# Side-chain changes in a nanobody designed against a PTS sugar transporter subunit IIA

Target, PTS sugar transporter subunit IIA from an uncultured Faecalibaculum species (possibly a single domain): MTRILLAGHGSWAAGMKSGVEMVAGPQPAMEAVNFTGNTEQLAADLKAAAAHGQDLLVLCDLAGGYPFQCAALQFHDRPQTVVAGGVSAPMVLELVLQLEKTPAELMKLAEEAGHKAIRFMTF

Starting binder, a 114-residue nanobody: QVQLQESGGGLVQAGGSLRLSCAASGSVPSILLAGWYRQAPGKQREFVAISILDLSKYAGSVKGRFTISRDNAKNTVYLQMNSLEPEDTAVYYCNVRGDNEKYWGQGTQVTVSA

Co-folded model of the target and the binder:
Amino acid sequence: MTRILLAGHGSWAAGMKSGVEMVAGPQPAMEAVNFTGNTEQLAADLKAAAAHGQDLLVLCDLAGGYPFQCAALQFHDRPQTVVAGGVSAPMVLELVLQLEKTPAELMKLAEEAGHKAIRFMTF
Amino acid sequence: QVQLQESGGGLVQAGGSLRLSCAASGSVPSILLAGWYRQAPGKQREFVAISILDLSKYAGSVKGRFTISRDNAKNTVYLQMNSLEPEDTAVYYCNVRGDNEKYWGQGTQVTVSA
Repeated sequence: MTRILLAGHGSWAAGMKSGVEMVAGPQPAMEAVNFTGNTEQLAADLKAAAAHGQDLLVLCDLAGGYPFQCAALQFHDRPQTVVAGGVSAPMVLELVLQLEKTPAELMKLAEEAGHKAIRFMTF
Repeated sequence: QVQLQESGGGLVQAGGSLRLSCAASGSVPSILLAGWYRQAPGKQREFVAISILDLSKYAGSVKGRFTISRDNAKNTVYLQMNSLEPEDTAVYYCNVRGDNEKYWGQGTQVTVSA
């Protein structure tokens, strides 16, 4: 089973978890880590959240942002782990009923769902 | 489709310096993370240094002595090795990673004599 670790600037990760759970119900396999400027705390929180040893999908607000970079450094030797950025709520919602899949499989599904979810109207 | 070629290895006396290069050629993807690993005879491959965008990380045994750097215009990764010790003797491998892709070089031998 894959676990989801949300990591982002400010309260993005907590907000994403809250919004996803409002839509999809409780998600015990999904954890949130916030980056508020304390780099040592972020590194410690990421390490603690990944201590379970299961397959891991790290979902970040911004590709190349500090949480993304920190996760990549933390987990560079961790097997069955993916670190991704540019994550939206539709991407996370696509995954929460499919956590038996590997992180790589989940990321392919999330990428497709994210692109398909972009809709808009011009008035 | 991507080829990595390490160079700059060789024999050096303890306390000396070497600079390793890793040149990427072929259909080079957008590289997010680049790194150096090493393997001594009879031992497992171990982490030496990695670089992603603004951040770098080093193994404790090399921190302060080794420096990773990148030249993205040349698609080349470097490892400056100073104050070399006999325990640094190993084959050094370059690794690069992009979107769900990873590549390894063939390795370059570094031998540090007492």

The site is a largely helical patch of the target, where polar Gln69 lies among Tyr66, Phe68, Cys70, Ala72 and Leu73, flanked by loop residues Gly64 and His76. The starting binder meets it mainly through CDR2, while framework residues Tyr37 and Phe47 reach target His76. Numbering is sequential along each chain and follows no antibody scheme.

All structures and outcomes here come from computation, and none from experiment. Each variant is made from, and compared with, the best design so far, called the working design.

## 1. Ile50Val and Ile52Ser

In the binder's CDR2, Ile50 rests against target Leu73 and His76, and Ile52 against target Phe68, Gln69 and Leu73. Shortening both gives a variant that scores above the starting binder and becomes the working design.

Val50 keeps the same partners. Ser52 gives up Phe68 but hydrogen-bonds to Gln69, as does the backbone of binder Leu53. A small hydroxyl probably suits the glutamine amide, although the two changes are not separated.

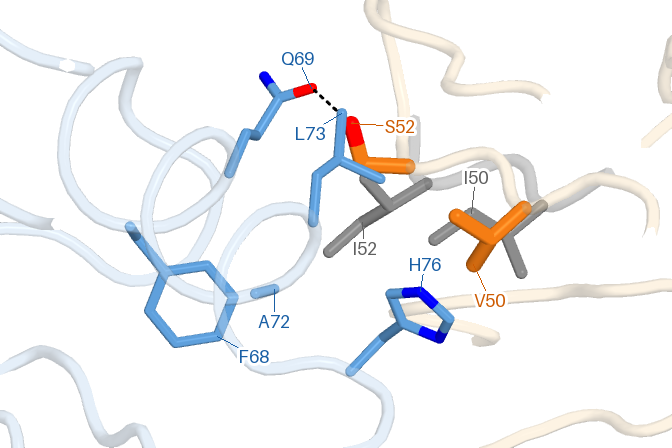
Ile52Ser and Ile50Val beside target Phe68, Gln69, Leu73 and His76, with old side chains gray, new ones orange and target residues blue. Throughout, dashed lines are the polar contacts of just the one model drawn; the text follows the consensus of the predictions, so the two can differ.

## 2. Ser30Thr and Leu53Lys

Ser30 in CDR1 has no stable target contact, while Leu53 in CDR2 touches target Gly64 and bonds to Gln69 through its backbone. The pair is predicted to be advantageous and is carried forward.

Thr30 also lacks a partner, and Lys53 retains only the backbone bond. Binder Asp54 settles against target Gln69 as Leu55 leaves it. Lysine may suit an exposed position better than leucine, but neither change can be credited alone.

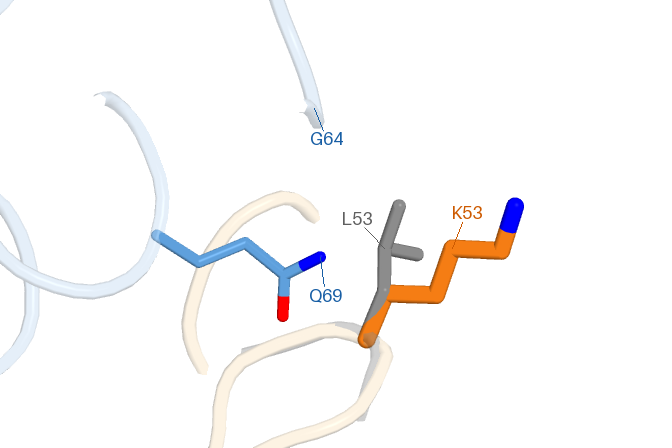
Leu53Lys near target Gly64 and Gln69.

## 3. Ser52Ile and Ser56Thr

Ser52 hydrogen-bonds to target Gln69 and contacts Leu73, which its CDR2 neighbor Ser56 only grazes. This variant scores below the working design and is dropped.

Ile52 regains target Phe68 but cannot form the side-chain hydrogen bond, and Thr56 stays peripheral. Binder Arg97 also loses its bond to the backbone of target His76. Added nonpolar contact seems a poor exchange for these polar links.

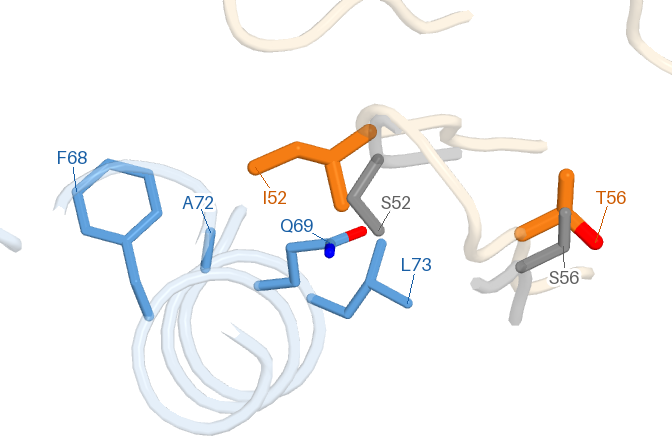
Ser52Ile and Ser56Thr with target Phe68, Gln69, Ala72 and Leu73.

## 4. Ser52Arg and Asp54Asn

Both original residues hydrogen-bond to target Gln69, Asp54 through side chain and backbone alike. Replacing them is predicted to be severely damaging.

The binder cannot be placed reliably, so the new contacts are unknown. Arginine may be too long for the serine's space, and asparagine removes a negative charge beside it.

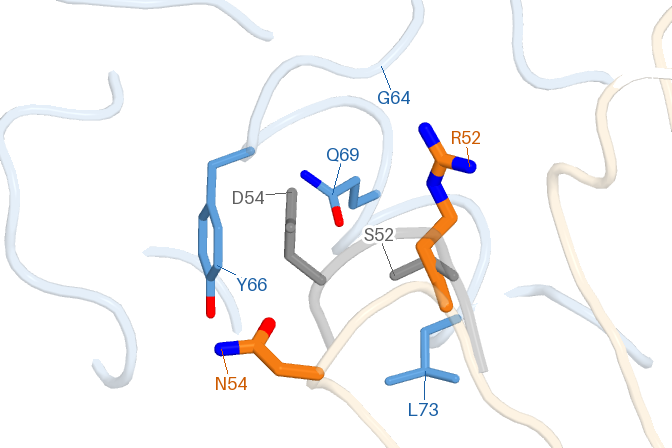
Ser52Arg and Asp54Asn with target Gly64, Tyr66, Gln69 and Leu73.

## 5. Leu33Phe and Leu55Val

Leu33 in CDR1 lies against target Ala72 and His76, and Leu55 in CDR2 against target Leu73. The variant scores far below the working design.

No dependable binding geometry emerges. A ring might crowd position 33, or valine might fall short at 55, but the cause remains unresolved.

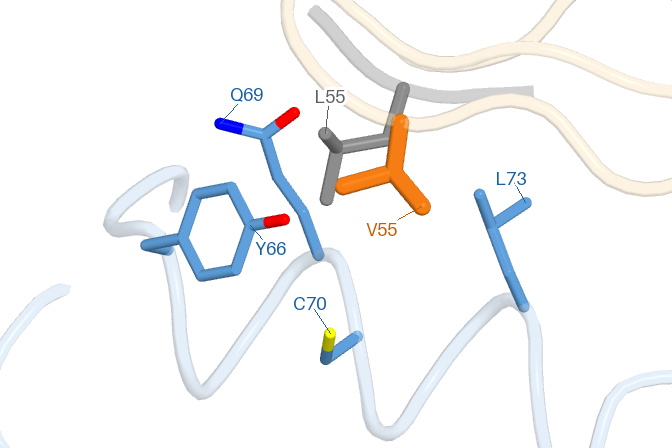
Leu55Val with target Tyr66, Gln69, Cys70 and Leu73.

## 6. Ser52Phe

An aromatic ring replaces the serine that hydrogen-bonds to target Gln69 and touches Leu73. On its own, this change is predicted to be strongly damaging.

Phe52 spreads over target Phe68, Gln69, Ala72 and Leu73, yet the side-chain hydrogen bonds from binder positions 52 and 54 to Gln69 both disappear. The ring apparently disrupts a polar arrangement worth more than the surface it covers.

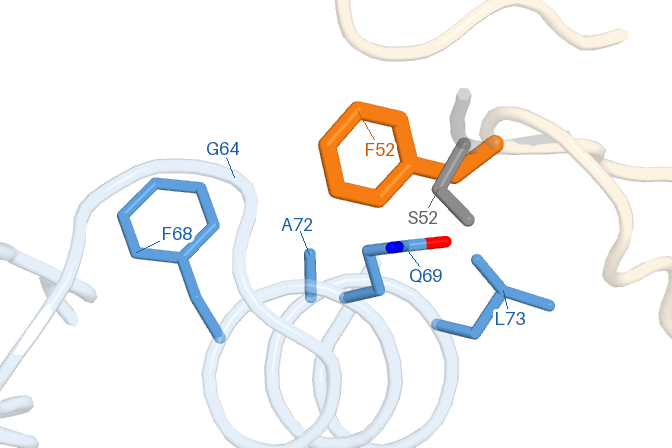
Ser52Phe among target Phe68, Gln69, Ala72 and Leu73.

## 7. Ser52Gly and Leu55Phe

Ser52 supplies a hydroxyl to target Gln69, and Leu55 contacts target Leu73. With both changed, the design scores far below the working one.

Its placement on the target is too uncertain to read contacts from. Glycine removes the hydroxyl and may loosen CDR2, so small size is possibly not enough at 52, although the bulkier Phe55 could equally be responsible.

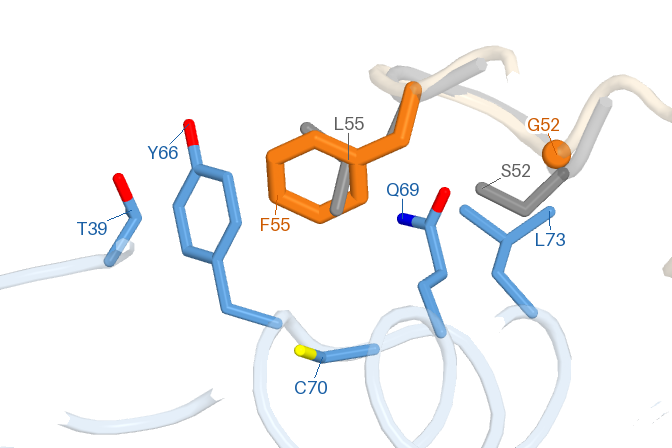
Leu55Phe and Ser52Gly with target Tyr66, Gln69, Cys70 and Leu73.

## 8. Leu55Arg and Ser56Phe

Leu55 leans on target Leu73, while Ser56 sits at that residue's fringe. The combination is predicted to be damaging and is not kept.

Arg55 leaves Leu73 for target Tyr66 and Gln69, hydrogen-bonding to the tyrosine, and Phe56 adds little. Binder Ser52 loses its bond to Gln69, so the new polar contact may come at the expense of a more useful one.

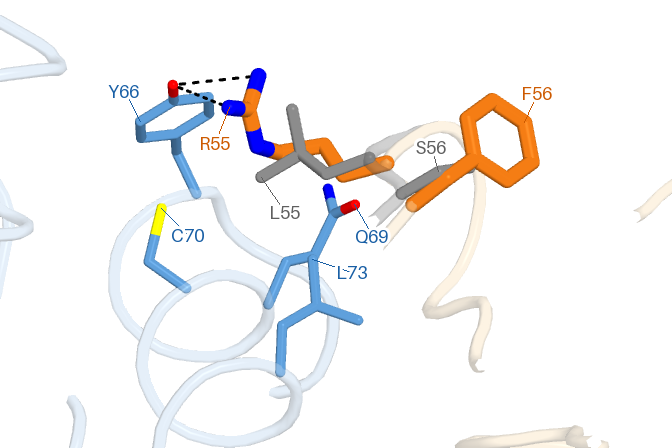
Leu55Arg and Ser56Phe with target Tyr66, Gln69, Cys70 and Leu73.

## 9. Arg97Ser

Arg97 in CDR3 hydrogen-bonds to the backbone of target His76. The serine variant scores below the working design, which is retained.

Ser97 has no lasting target contact, although binder Leu32 gains target Phe68 and Leu55 gains target Gln69 and Cys70. Losing the hydrogen bond or the side chain's bulk could matter, but the contacts do not establish a cause.

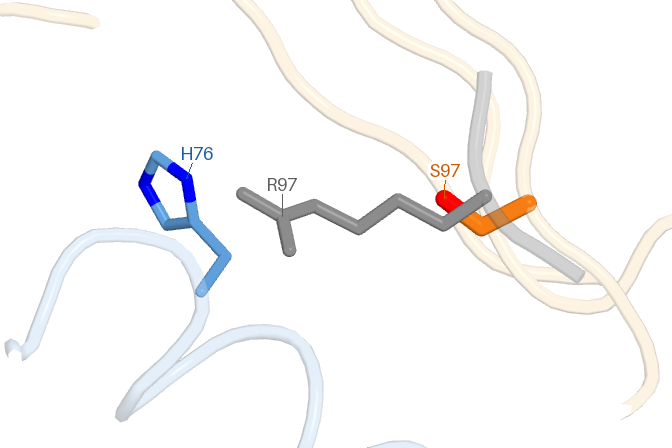
Arg97Ser near target His76.

## 10. Ser51Asp and Lys53Arg

In CDR2, Ser51 scarcely reaches target Leu73, and Lys53 bonds to target Gln69 through its backbone. The changes are predicted to be tolerated but bring no gain, and are not adopted.

Asp51 remains marginal, while Arg53 only brushes target Gly64 and Gln69, without the backbone bond. Neither side chain appears central to the interface.

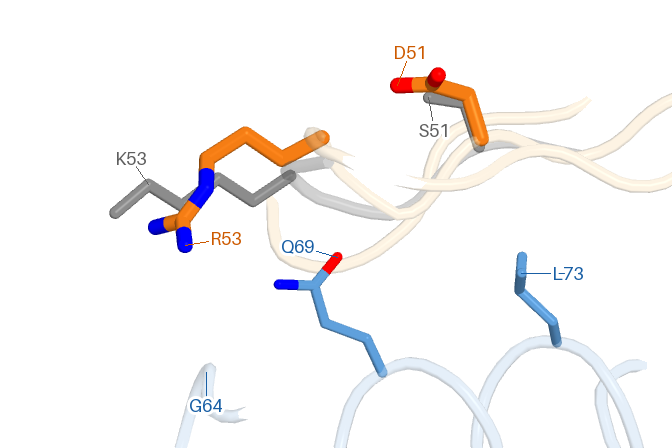
Lys53Arg and Ser51Asp with target Gly64, Gln69 and Leu73.

## 11. Asp54Val and Ser56Trp

Asp54 lies against target Gln69 and hydrogen-bonds to it, whereas Ser56 skims target Leu73. Making both hydrophobic is predicted to be highly damaging.

Val54 keeps the backbone bond and meets target Tyr66, but has no polar side chain for Gln69. Trp56 finds no substantial contact. Loss of the carboxylate is a plausible cause, though the tryptophan may contribute.

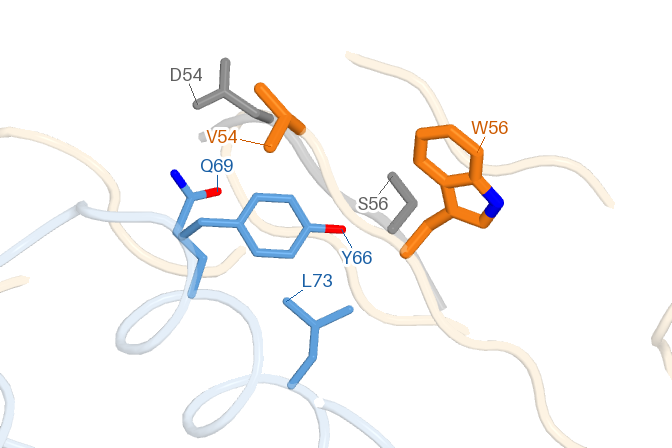
Asp54Val and Ser56Trp with target Tyr66, Gln69 and Leu73.

## 12. Arg97Tyr

Tyrosine replaces the CDR3 arginine that bonds to the backbone of target His76. This variant scores above the working design and takes its place.

Tyr97 makes no persistent target contact. Binder Leu32 gains target Phe68 and Leu55 gains target Gln69 and Cys70, while binder Tyr37 releases His76 and Val50 releases Leu73. Arg97Ser produces the same gains with the opposite outcome, so they do not explain the improvement. The ring may instead support the binder's own structure.

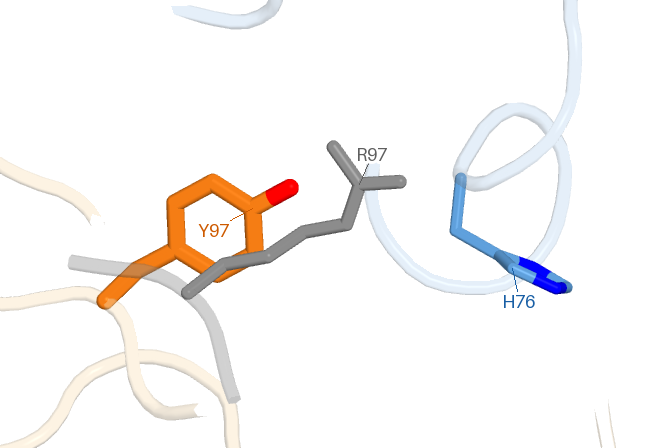
Arg97Tyr near target His76.

## 13. Leu55Met and Ser56Val

Leu55 now nestles among target Tyr66, Gln69, Cys70 and Leu73, with Ser56 at the edge of Leu73. The variant scores level with the working design, which stays.

Met55 keeps the same partners, Val56 remains peripheral, and binder Tyr37 recovers its hydrogen bond to target His76. Flexible, nonpolar methionine probably fills the space much as leucine does.

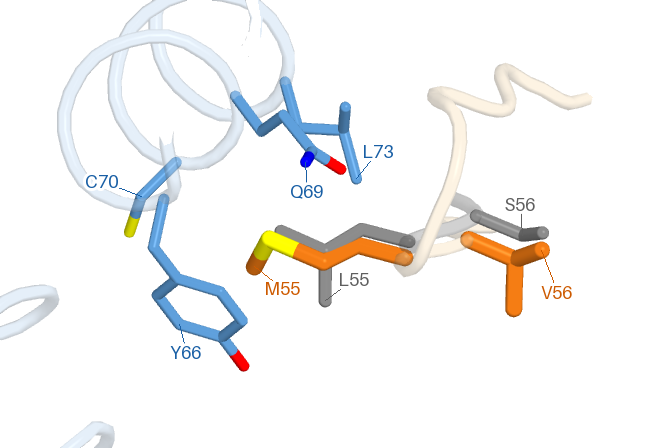
Leu55Met and Ser56Val with target Tyr66, Gln69, Cys70 and Leu73.

## 14. Leu55Met

Here the leucine contacting target Tyr66, Gln69, Cys70 and Leu73 is changed alone. Methionine is predicted to be tolerated, with no advantage, so leucine is kept.

The contacts are preserved. Comparison with the preceding variant suggests that Ser56Val is also roughly neutral.

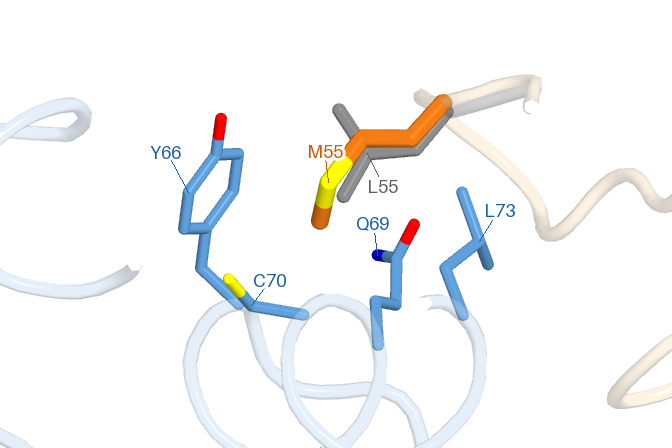
Leu55Met among target Tyr66, Gln69, Cys70 and Leu73.

## 15. Lys57Arg and Asn100Ser

Lys57 in CDR2 lies along target Leu73, and Asn100 in CDR3 glances off target Glu111. Though chemically conservative, the pair scores far below the working design.

Arg57 keeps Leu73 and adds a hydrogen bond to its backbone, while Ser100 is detached from the target. Binder Leu55 loses target Tyr66, but other contacts are gained, leaving the size of the drop unexplained.

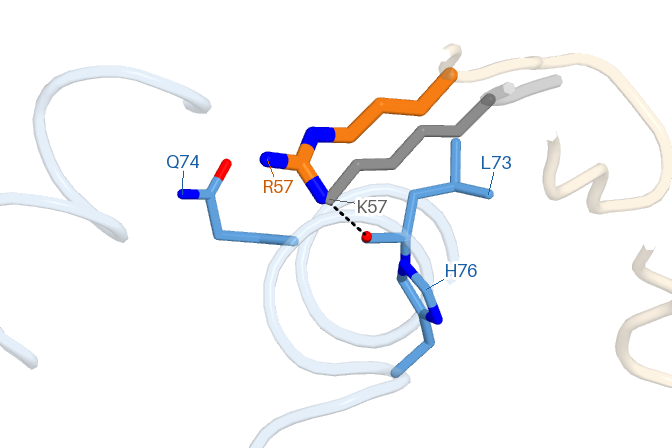
Lys57Arg with target Leu73, Gln74 and His76.

## 16. Leu32Lys and Asp54Ser

Leu32 in CDR1 rests on target Phe68, and Asp54 both touches and hydrogen-bonds to target Gln69. Together the changes are predicted to be very damaging.

Lys32 leaves Phe68, and binder Lys57 leaves target Leu73. Ser54 preserves the hydrogen bonds but fits less closely against Gln69. A charged residue probably suits the phenyl ring poorly, and hydrogen bonding alone may not replace aspartate.

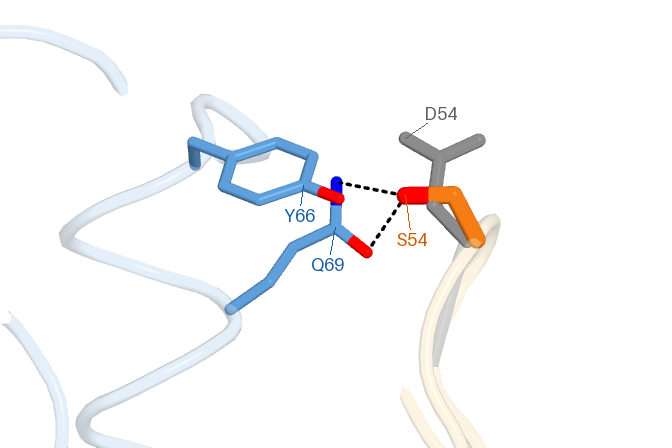
Asp54Ser with target Tyr66 and Gln69.

## 17. Leu32Val and Ser56Gly

Leu32 contacts target Phe68, while Ser56 has only a slight brush with target Leu73. Trimming both yields a variant that scores far below the working design.

Val32 hardly reaches Phe68, and Gly56 stays marginal. Binder Leu55 loses target Tyr66 and Gln69, and Lys57 loses Leu73. Valine may be too short, or glycine may unsettle this stretch of CDR2.

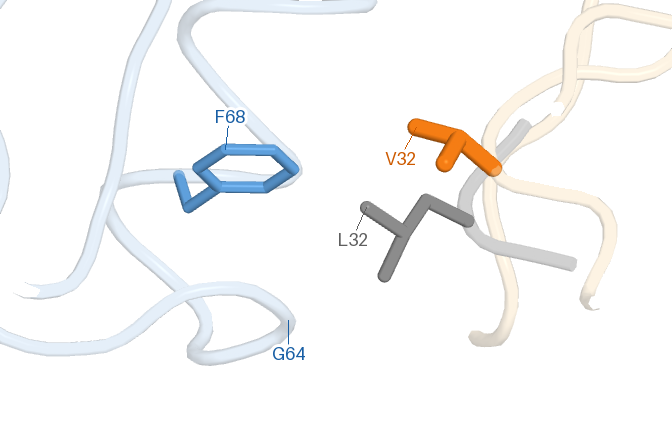
Leu32Val near target Gly64 and Phe68.

## 18. Val50Ile and Gly98Ile

Val50 touches target His76, and Gly98 in CDR3 has no regular partner. The pair is predicted to be tolerated without benefit and is not carried forward.

Ile50 still meets His76, and Ile98 does not engage the target. Position 50 seems to accept either residue, which points to Ile52Ser as the likelier source of the first variant's gain.

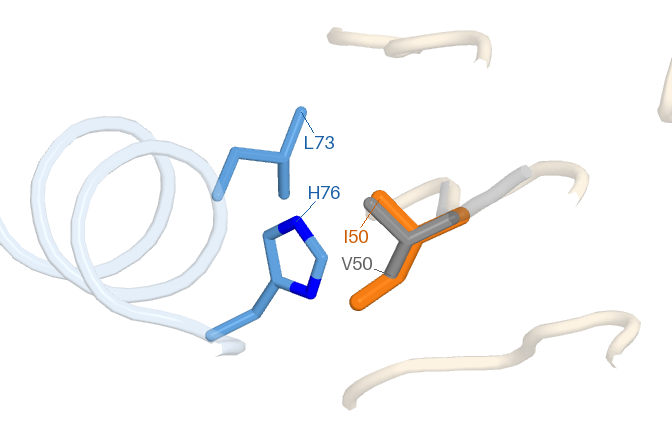
Val50Ile with target Leu73 and His76.

## The final design and what the target favors

The best design overall is variant 12, carrying Ser30Thr, Ile50Val, Ile52Ser, Leu53Lys and Arg97Tyr. It scores far above the starting binder, and its predicted interface is moderately confident.

Final sequence: QVQLQESGGGLVQAGGSLRLSCAASGSVPTILLAGWYRQAPGKQREFVAVSSKDLSKYAGSVKGRFTISRDNAKNTVYLQMNSLEPEDTAVYYCNVYGDNEKYWGQGTQVTVSA

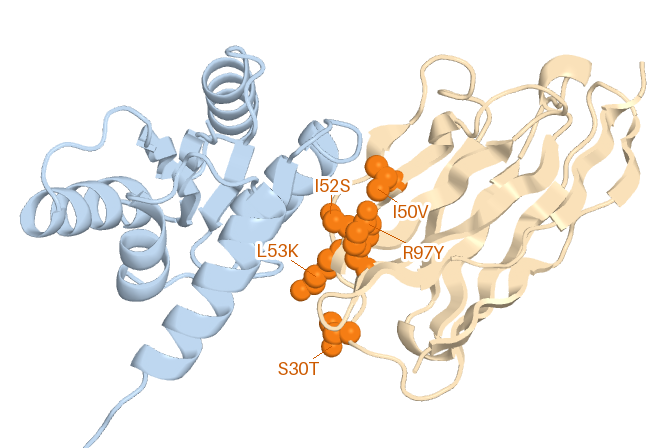
The final complex, with the target pale blue, the binder pale orange and side chains that differ from the start as orange spheres.

The predictions favor a compact polar grip on target Gln69, formed by binder Ser52 and Asp54 and the backbone at 53 and 54. Around it they favor aliphatic side chains: leucine or methionine at 55 for target Tyr66, Cys70 and Leu73, leucine at 32 for Phe68, and valine or isoleucine at 50, which joins binder Phe47 against His76. Binder Leu33 and Lys57 complete the interface at target Ala72 and Leu73. At 97, tyrosine is preferred to arginine and serine, for reasons the contacts do not reveal.

The clearest thing to avoid is a bulky hydrophobic residue at 52. Replacing Asp54 or Leu32, or putting valine, phenylalanine or arginine at 55, also appears unfavorable, though that evidence comes only from paired changes. Extra contacts or hydrogen bonds do not reliably improve the prediction, particularly when they displace those made with target Gln69.